Scientist: What is the target?

Colleague: A PemK/MazF family toxin from a type II toxin-antitoxin system of Erysipelotrichaceae, possibly just one domain of it. The site is mostly strands and loops, drawn from both ends of the sequence.

Scientist: The target sequence is: MISRGDIYYADLGTRYLCEQGGVRPVVILQNNKGNAFGPTTIIAPITSQSKDKRLLPTHMSIHYRHLHQNSMILFEQIRTIDKSRLSDYICHMRKEDIKQMDLIIGVSLGLKGSKSYEL

The starting antibody Fv, numbered sequentially along each chain, is: VH: QVQLVQSGAEVKKPGASVKVSCKASGFTSTINATHWVRQAPGQRLEWMGWIILIGGITIYDAKFQGRVTITRDTSASTAYMELSSLRSEDTAVYYCARPINPGISMSVWGQGTLVTVSS VL: DIVMTQSPDSLAVSLGERATINCKSSQSLLRYGGKVIRLAWYQQKPGQPPKLLIYWASTRFSGVPDRFSGSGSGTDFTLTISSLQAEDVAVYYCKQSRDGTTFGGGTKVEIK

Predicted complex (target, then binder):
């Protein structure tokens, strides 16, 4: 049973241009009713690379056991995947990180109430 | 009928290396991780690390970082664990294990491989 | 790191009597927004690999007799064998996978 805030490995398939692909960690974003019913879920990919590139307000650095120490969630790359793409469970995000995730999702999707990230 | 079959027992001298194989059959998914766990005589189980067979992504426990190397041969559905610079305290039974389903970690175990390190 | 502590180290139980095994985690296994407690119980007989009995603290794995039950939440967990059978003589381990993977020290169950 998958839950919102879980981190899993997933096979995202062949990379297309700037879109994240391959086998990588993802965070589950879908609400748990959606996660319980139906063949799909909603995720954001995690990259483990160190970059000199400018960070976006939709990027969130995270630190968890069994993830690369330079792990970052890319909330500008939210996507739906079939649950069959999910592999192994890694961990579940801490409460404070889920709360930060909620704020950053709002920035990524242009939702009202995201005053710190609104442009 | 899912199954994990490991290579046979080994006797090694201190300072040598050992490589244990774990062949999977009957699994419906190849993206789930293969875990490696050891147990010294009369001691608790120790998690050593894992590999996702398809992606080749590895994670090691800090105790074994630098001495353990986990690899795979995807065409043979086989994972390998190599432990270098062996010491007498590395004498143990080494197990591989896989989930039958995502989120139900280590539900299928190999038969174990006894590695004896004797001076 | 989450340390798992089991008690007792061993116990002897008469056939048909109840066996109770305790496991305590150094940190709560409850998680904000998570639905499951990632605590498992394994049985290991001499010369054999571990066998999964219970996962998610209280869910029996397929083919496990209903005399085995798991309970607990937070930091305190219990495996109960309601009526001990001869084939239940084994060492029992708890395992957490909330953060990394760590096993308890084991509890040896014997018939007396």

Where do the outcomes come from?

Colleague: Structures and effects alike are computed, by comparing predicted interfaces, and nothing is measured. Each step is judged against the working design, the best so far.

Scientist: Gain, loss or no change from heavy p.Trp50Leu?

Colleague: A large predicted loss. In CDR-H2, Trp50 lies against target Tyr9, Asp88 and Ile90, whereas the leucine variant has no reliable placement. Leucine probably cannot cover the same surface as the broad indole ring.

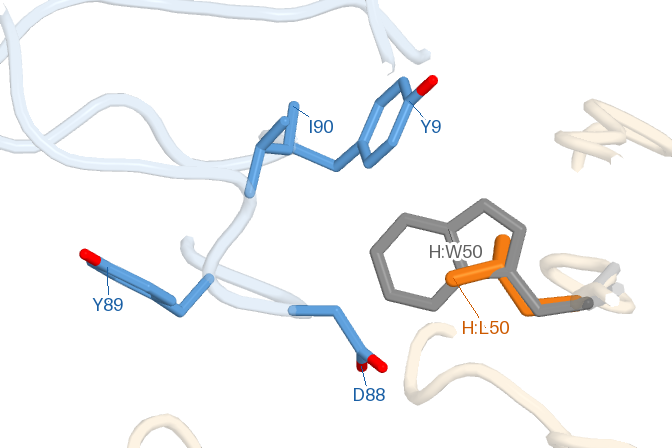
Heavy p.Trp50Leu near target Tyr9, Asp88, Tyr89 and Ile90, with the old side chain gray, the new one orange and target residues blue. Each close-up shows one of several predicted models, with close polar atoms joined by dashes; the text counts only contacts that most of the models share.

Scientist: Can a variant with heavy p.Ile31Asn, heavy p.Ile59Leu and light p.Tyr32Asp out-bind the working design?

Colleague: No, it is predicted to fall far short. Originally, heavy Ile31 meets target Ser87, heavy Ile59 touches target His66, and light Tyr32 reaches target His92, Lys95 and Ile98. The variant cannot be placed confidently, and no single mutation can be blamed.

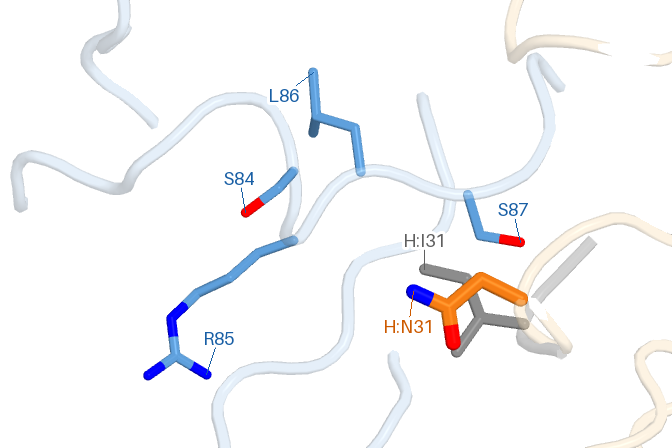
Heavy p.Ile31Asn near target Ser84, Arg85, Leu86 and Ser87.

Scientist: What happens to binding with heavy p.Asn32Leu?

Colleague: It is predicted to go up, and this becomes the working design. In CDR-H1, Asn32 hydrogen-bonds to target Ser87 through its backbone, while leucine rests against that serine instead. Heavy His35 also gains a hydrogen bond to target Asp88. Nonpolar contact may suit this spot better than an amide does.

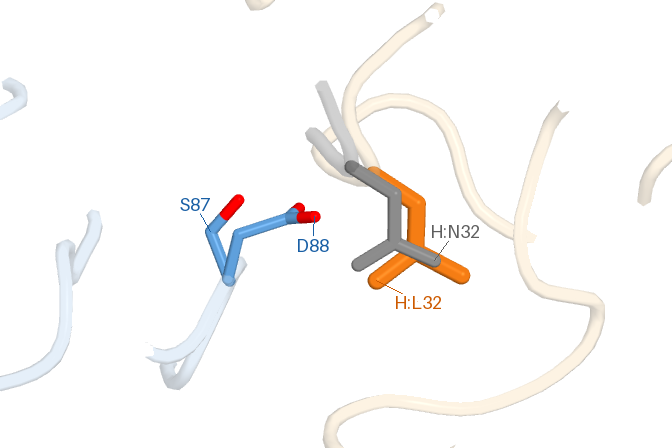
Heavy p.Asn32Leu beside target Ser87 and Asp88.

Scientist: What does light p.Arg31Ser do to the strength of the complex?

Colleague: It strengthens it in the prediction, so the serine stays too. In CDR-L1, Arg31 hydrogen-bonds to the backbone of target His92 and lies against His92 and Arg94. Serine keeps only the His92 packing, while heavy Trp50 gains contact with target Asp88 and Ile90. Removing a positive charge beside target Arg94 plausibly helps.

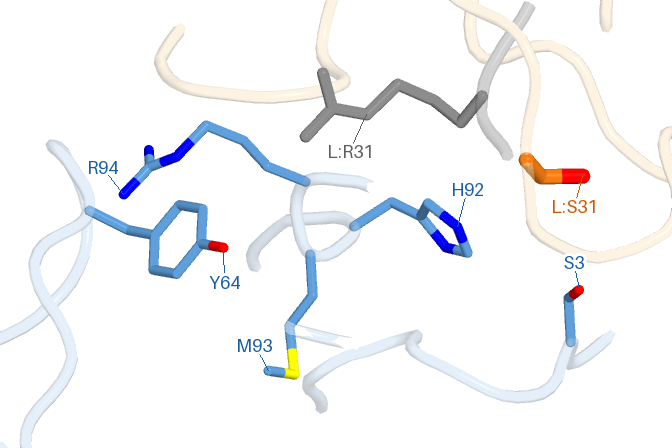
Light p.Arg31Ser near target His92, Met93 and Arg94.

Scientist: Is there a gain or a loss from heavy p.Leu32His with light p.Asp99Glu and p.Gly100Gln?

Colleague: A large computed loss. Heavy His32 only grazes target Ser87. In CDR-L3, Asp99 touches target Tyr64, hydrogen-bonds to the Arg65 backbone and forms a salt bridge with Arg94, and glutamate holds none of these firmly. Light Gln100 gains a hydrogen bond to target Arg65, but the mutations' separate effects are unknown.

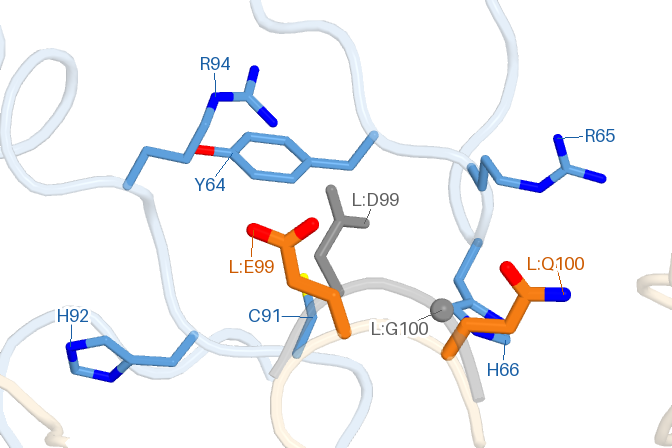
Light p.Asp99Glu and p.Gly100Gln near target Tyr64, Arg65, His66 and Arg94.

Scientist: Can light p.Lys35Thr out-bind the working design?

Colleague: No, the prediction has it falling short. Both side chains touch target Asn32 from CDR-L1, and threonine adds hydrogen bonding to Ser3. However, heavy Ile52 and Ile54 lose contact with target Asp88 and Val23, respectively. Those distant changes may outweigh the local gain.

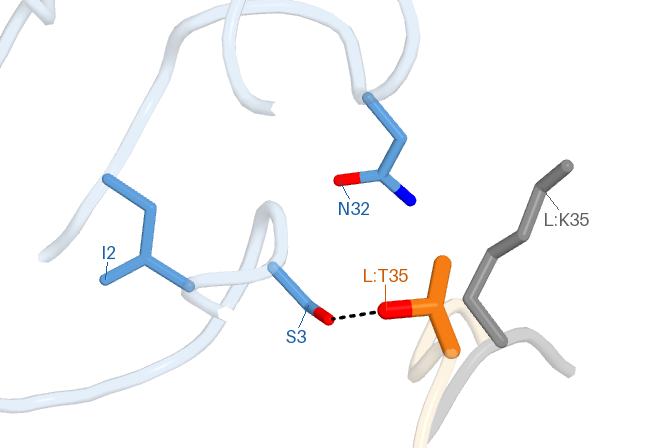
Light p.Lys35Thr beside target Ile2, Ser3 and Asn32.

Scientist: How does binding respond to light p.Arg98Lys?

Colleague: It is expected to drop sharply. Arg98, in CDR-L3, pairs backbone to backbone with target His92, rests against it and hydrogen-bonds to the Met93 backbone. Lysine merely brushes target Tyr89 and Cys91. Positive charge alone apparently cannot hold this arrangement.

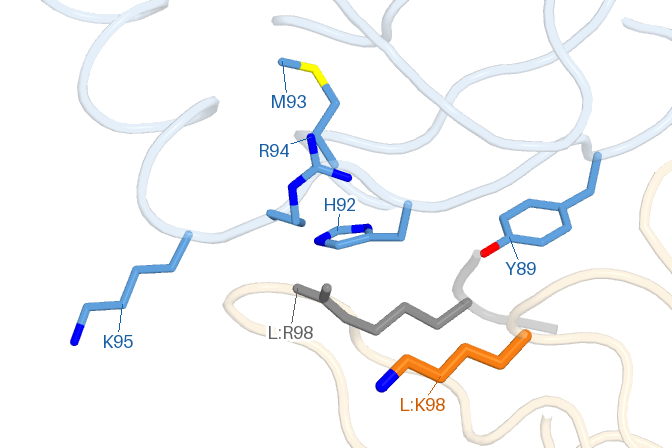
Light p.Arg98Lys near target Tyr89, His92, Met93 and Arg94.

Scientist: What does light p.Asp99Thr do to the complex?

Colleague: It weakens it greatly in the model. Threonine loses the aspartate's links to target Tyr64, Arg65 and Arg94 and hardly reaches Cys91. A neutral side chain cannot form the salt bridge, which probably matters between these arginines.

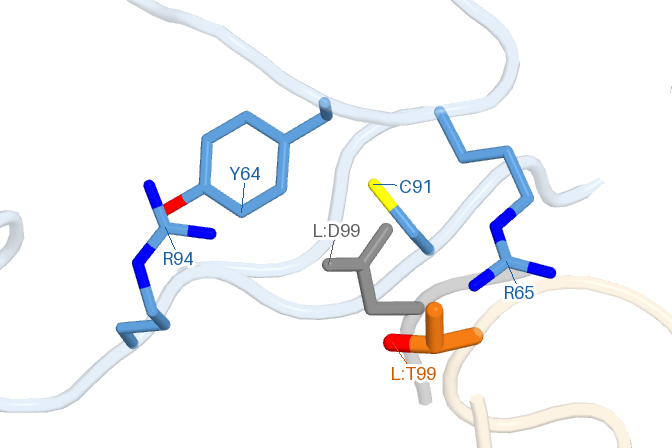
Light p.Asp99Thr near target Tyr64, Arg65, Cys91 and Arg94.

Scientist: Gain, loss or no change from light p.Asp99Arg?

Colleague: A large predicted loss, with no trustworthy pose. A long positive side chain replaces the acid that pairs with target Arg94, so repulsion and crowding are plausible. Alongside the threonine and glutamate variants, this suggests that both charge and length count here.

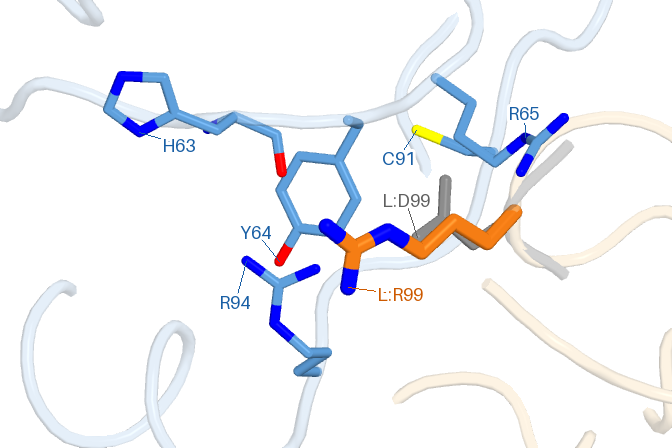
Light p.Asp99Arg laid onto the earlier design's pose, near target Tyr64, Arg65 and Arg94.

Scientist: Could light p.Tyr32Arg out-bind the working design?

Colleague: No, its predicted binding is far weaker. Tyr32, in CDR-L1, lies against target Arg4 and Ile98 and makes backbone hydrogen bonds with Ser3, Asn32 and His92. Arginine keeps only the His92 bond and leans on His92 and Lys95. The pose shifts, and heavy Trp47 leaves target His66. An uncharged ring probably fits this partly greasy, partly basic patch better.

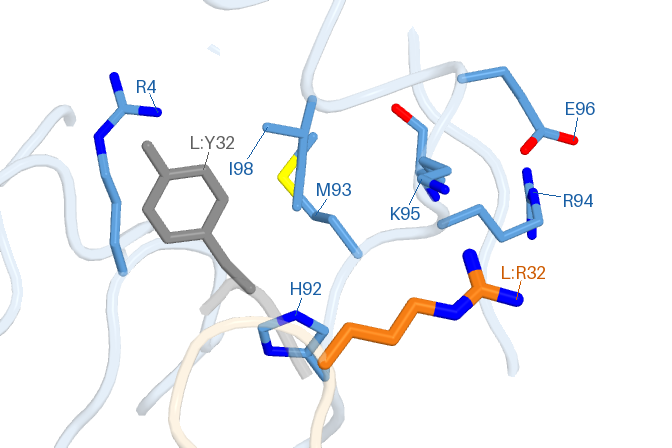
Light p.Tyr32Arg near target Arg4, His92, Lys95 and Ile98.

Scientist: What happens to binding with heavy p.Ile54Phe?

Colleague: It likely stays put, by the prediction, and isoleucine remains. Either residue sits against target Val23 from CDR-H2, so there seems to be room for a ring but no reward for it.

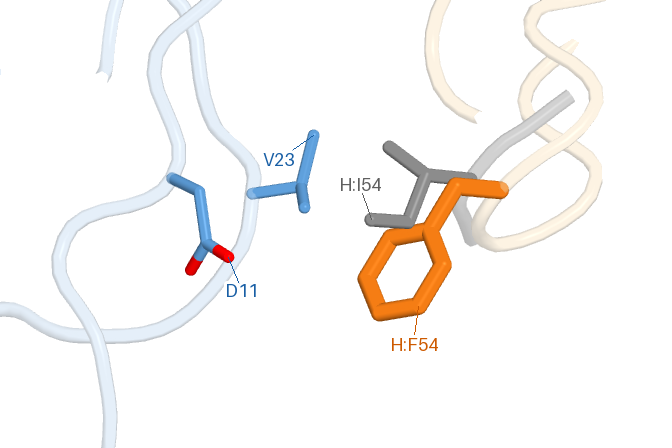
Heavy p.Ile54Phe beside target Asp11 and Val23.

Scientist: What do heavy p.Ile54Gly, heavy p.Pro99Lys and light p.Arg38Phe together do to the complex?

Colleague: They are predicted to weaken it severely, and the pose is uncertain. Glycine has no side chain to offer target Val23, and lysine replaces a CDR-H3 proline that skims target Asp88. Light Arg38 forms a salt bridge with target Asp6 and a hydrogen bond with Tyr8, which phenylalanine cannot reproduce. Any of these could contribute.

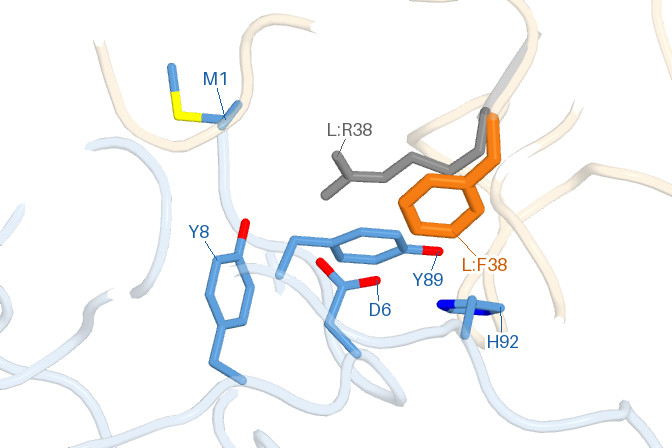
Light p.Arg38Phe laid onto the earlier design's pose, near target Asp6, Tyr8 and Tyr89.

Scientist: Does light p.Ser97Ile bring a gain, a loss or no change?

Colleague: A computed loss. In CDR-L3, Ser97 makes a backbone hydrogen bond with target Tyr89. Isoleucine trades it for packing, and light Asp99 loses touch with target Tyr64. The extra bulk may nudge the loop out of position.

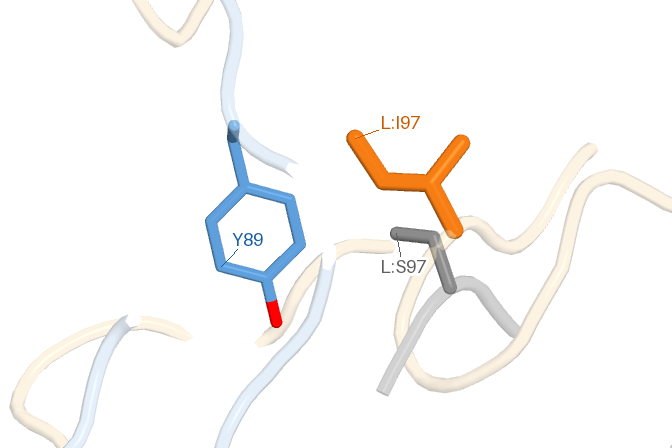
Light p.Ser97Ile beside target Tyr89.

Scientist: Can heavy p.Ala33Lys with light p.Ser31Leu and p.Ser97Leu out-bind the working design?

Colleague: No, the variant is modelled as far weaker. Each position keeps its contact: heavy 33 with target Asp88, light 31 with His92 and light 97 with Tyr89. Lysine even adds a hydrogen bond to the Tyr89 backbone. Yet heavy Trp50 and Ile52 lose target Asp88, and heavy Ile54 loses Val23. Together, the larger side chains may unseat CDR-H2.

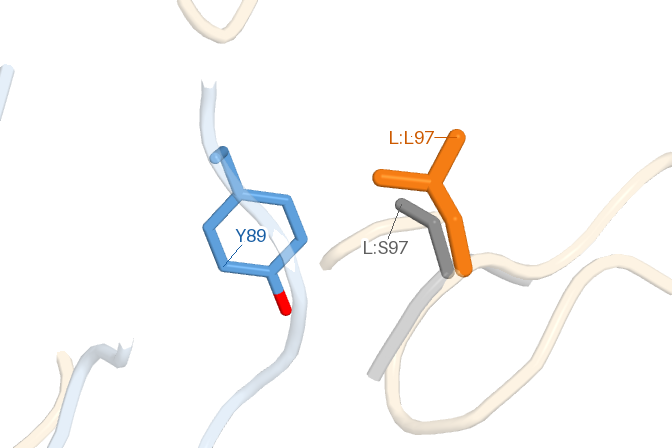
Light p.Ser97Leu beside target Tyr89.

Scientist: Where does binding go with heavy p.Pro102Asp plus light p.Arg98Tyr and p.Gly100Ala?

Colleague: It is expected to stay about level, so none is kept. Light Tyr98 preserves arginine's contacts with target His92 and Met93, and light Ala100 settles against target Arg65 and His66. Heavy Asp102 gives up proline's contact with target Ser87. Gains and losses may cancel, but light 98 evidently need not be positive in this combination.

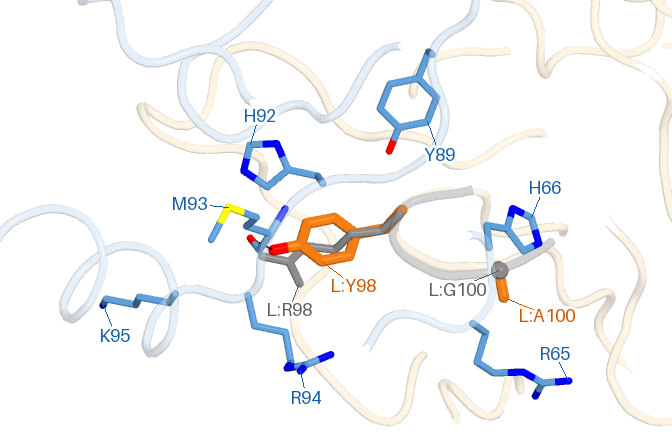
Light p.Arg98Tyr and p.Gly100Ala near target Arg65, His66, His92 and Met93.

Scientist: What does heavy p.Ile54Val do to the strength of the complex?

Colleague: It weakens it, as modelled. Valine still touches target Val23, so the contacts do not explain the drop. Since phenylalanine is tolerated, the position may need at least isoleucine's bulk.

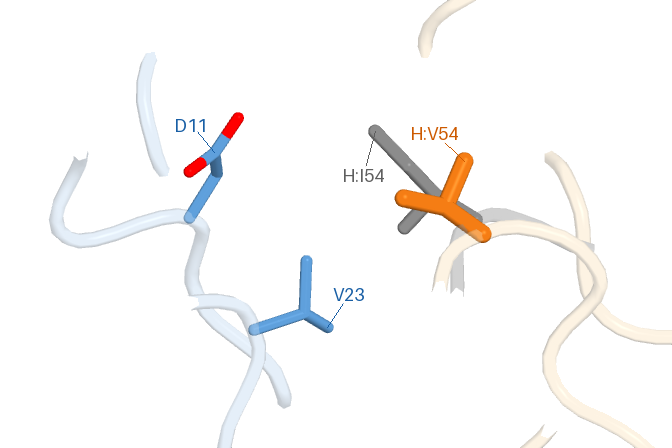
Heavy p.Ile54Val beside target Asp11 and Val23.

Scientist: Gain, loss or no change from heavy p.Ile31Leu, heavy p.Gly103Asp and light p.Lys35Thr?

Colleague: A large predicted gain, and all three are kept. Heavy Leu31, like isoleucine, only skims target Asp88. In CDR-H3, Asp103 adds a hydrogen bond to the backbone of target Met1 that glycine lacks. Light Thr35 bonds to target Ser3 and still touches Asn32. That threonine is unfavorable on its own, so the gain seems to depend on one or both heavy mutations, though neither is isolated.

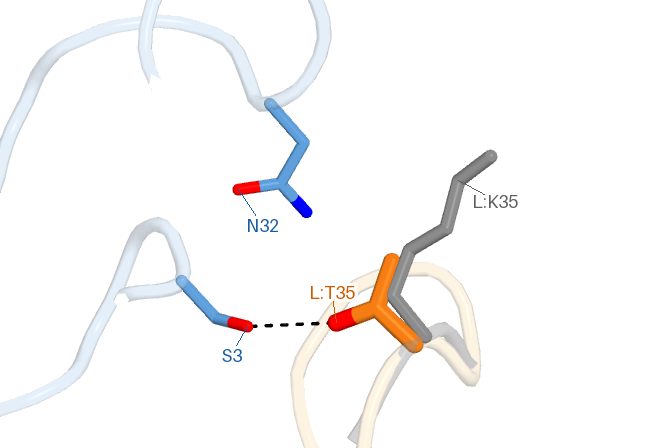
Light p.Lys35Thr beside target Ser3 and Asn32.

Scientist: Which design comes out best overall?

Colleague: That one, with a confidently modelled interface and far better predicted binding than the start. It carries heavy p.Ile31Leu, p.Asn32Leu and p.Gly103Asp, and light p.Arg31Ser and p.Lys35Thr.

Its sequence is: VH: QVQLVQSGAEVKKPGASVKVSCKASGFTSTLLATHWVRQAPGQRLEWMGWIILIGGITIYDAKFQGRVTITRDTSASTAYMELSSLRSEDTAVYYCARPINPDISMSVWGQGTLVTVSS VL: DIVMTQSPDSLAVSLGERATINCKSSQSLLSYGGTVIRLAWYQQKPGQPPKLLIYWASTRFSGVPDRFSGSGSGTDFTLTISSLQAEDVAVYYCKQSRDGTTFGGGTKVEIK

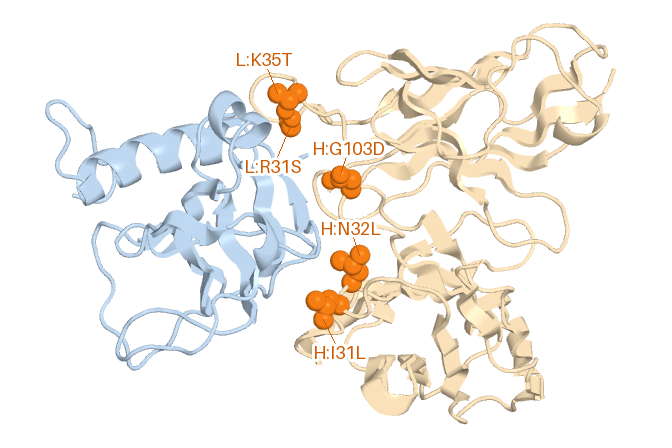
The whole final complex, with the target pale blue, the binder pale orange and side chains that differ from the start as orange spheres.

Scientist: So what does this target want from a binder?

Colleague: On the heavy chain, the predictions favor nonpolar coverage: tryptophan at 50 against target Asp88 and Ile90, leucine at 32 beside Ser87, and isoleucine or phenylalanine at 54 over Val23.

On the light chain, they favor aspartate at 99 facing target Arg65 and Arg94, tyrosine at 32 against Arg4 and Ile98, and small serines at 31 and 97. Light 98 appears to need a residue that maintains backbone pairing with target His92, as arginine does and tyrosine does in one combination. Light Arg38 retains its salt bridge to target Asp6, although it is never varied alone. Heavy Leu31, heavy Asp103 and light Thr35 are favored as a set, the latter two reaching the target's N-terminus.

The predictions argue against shrinking heavy 50 or 54, placing arginine at light 31, 32 or 99, or adding bulk at light 97. They also warn against assuming that a conservative swap, such as lysine for light Arg98, is harmless.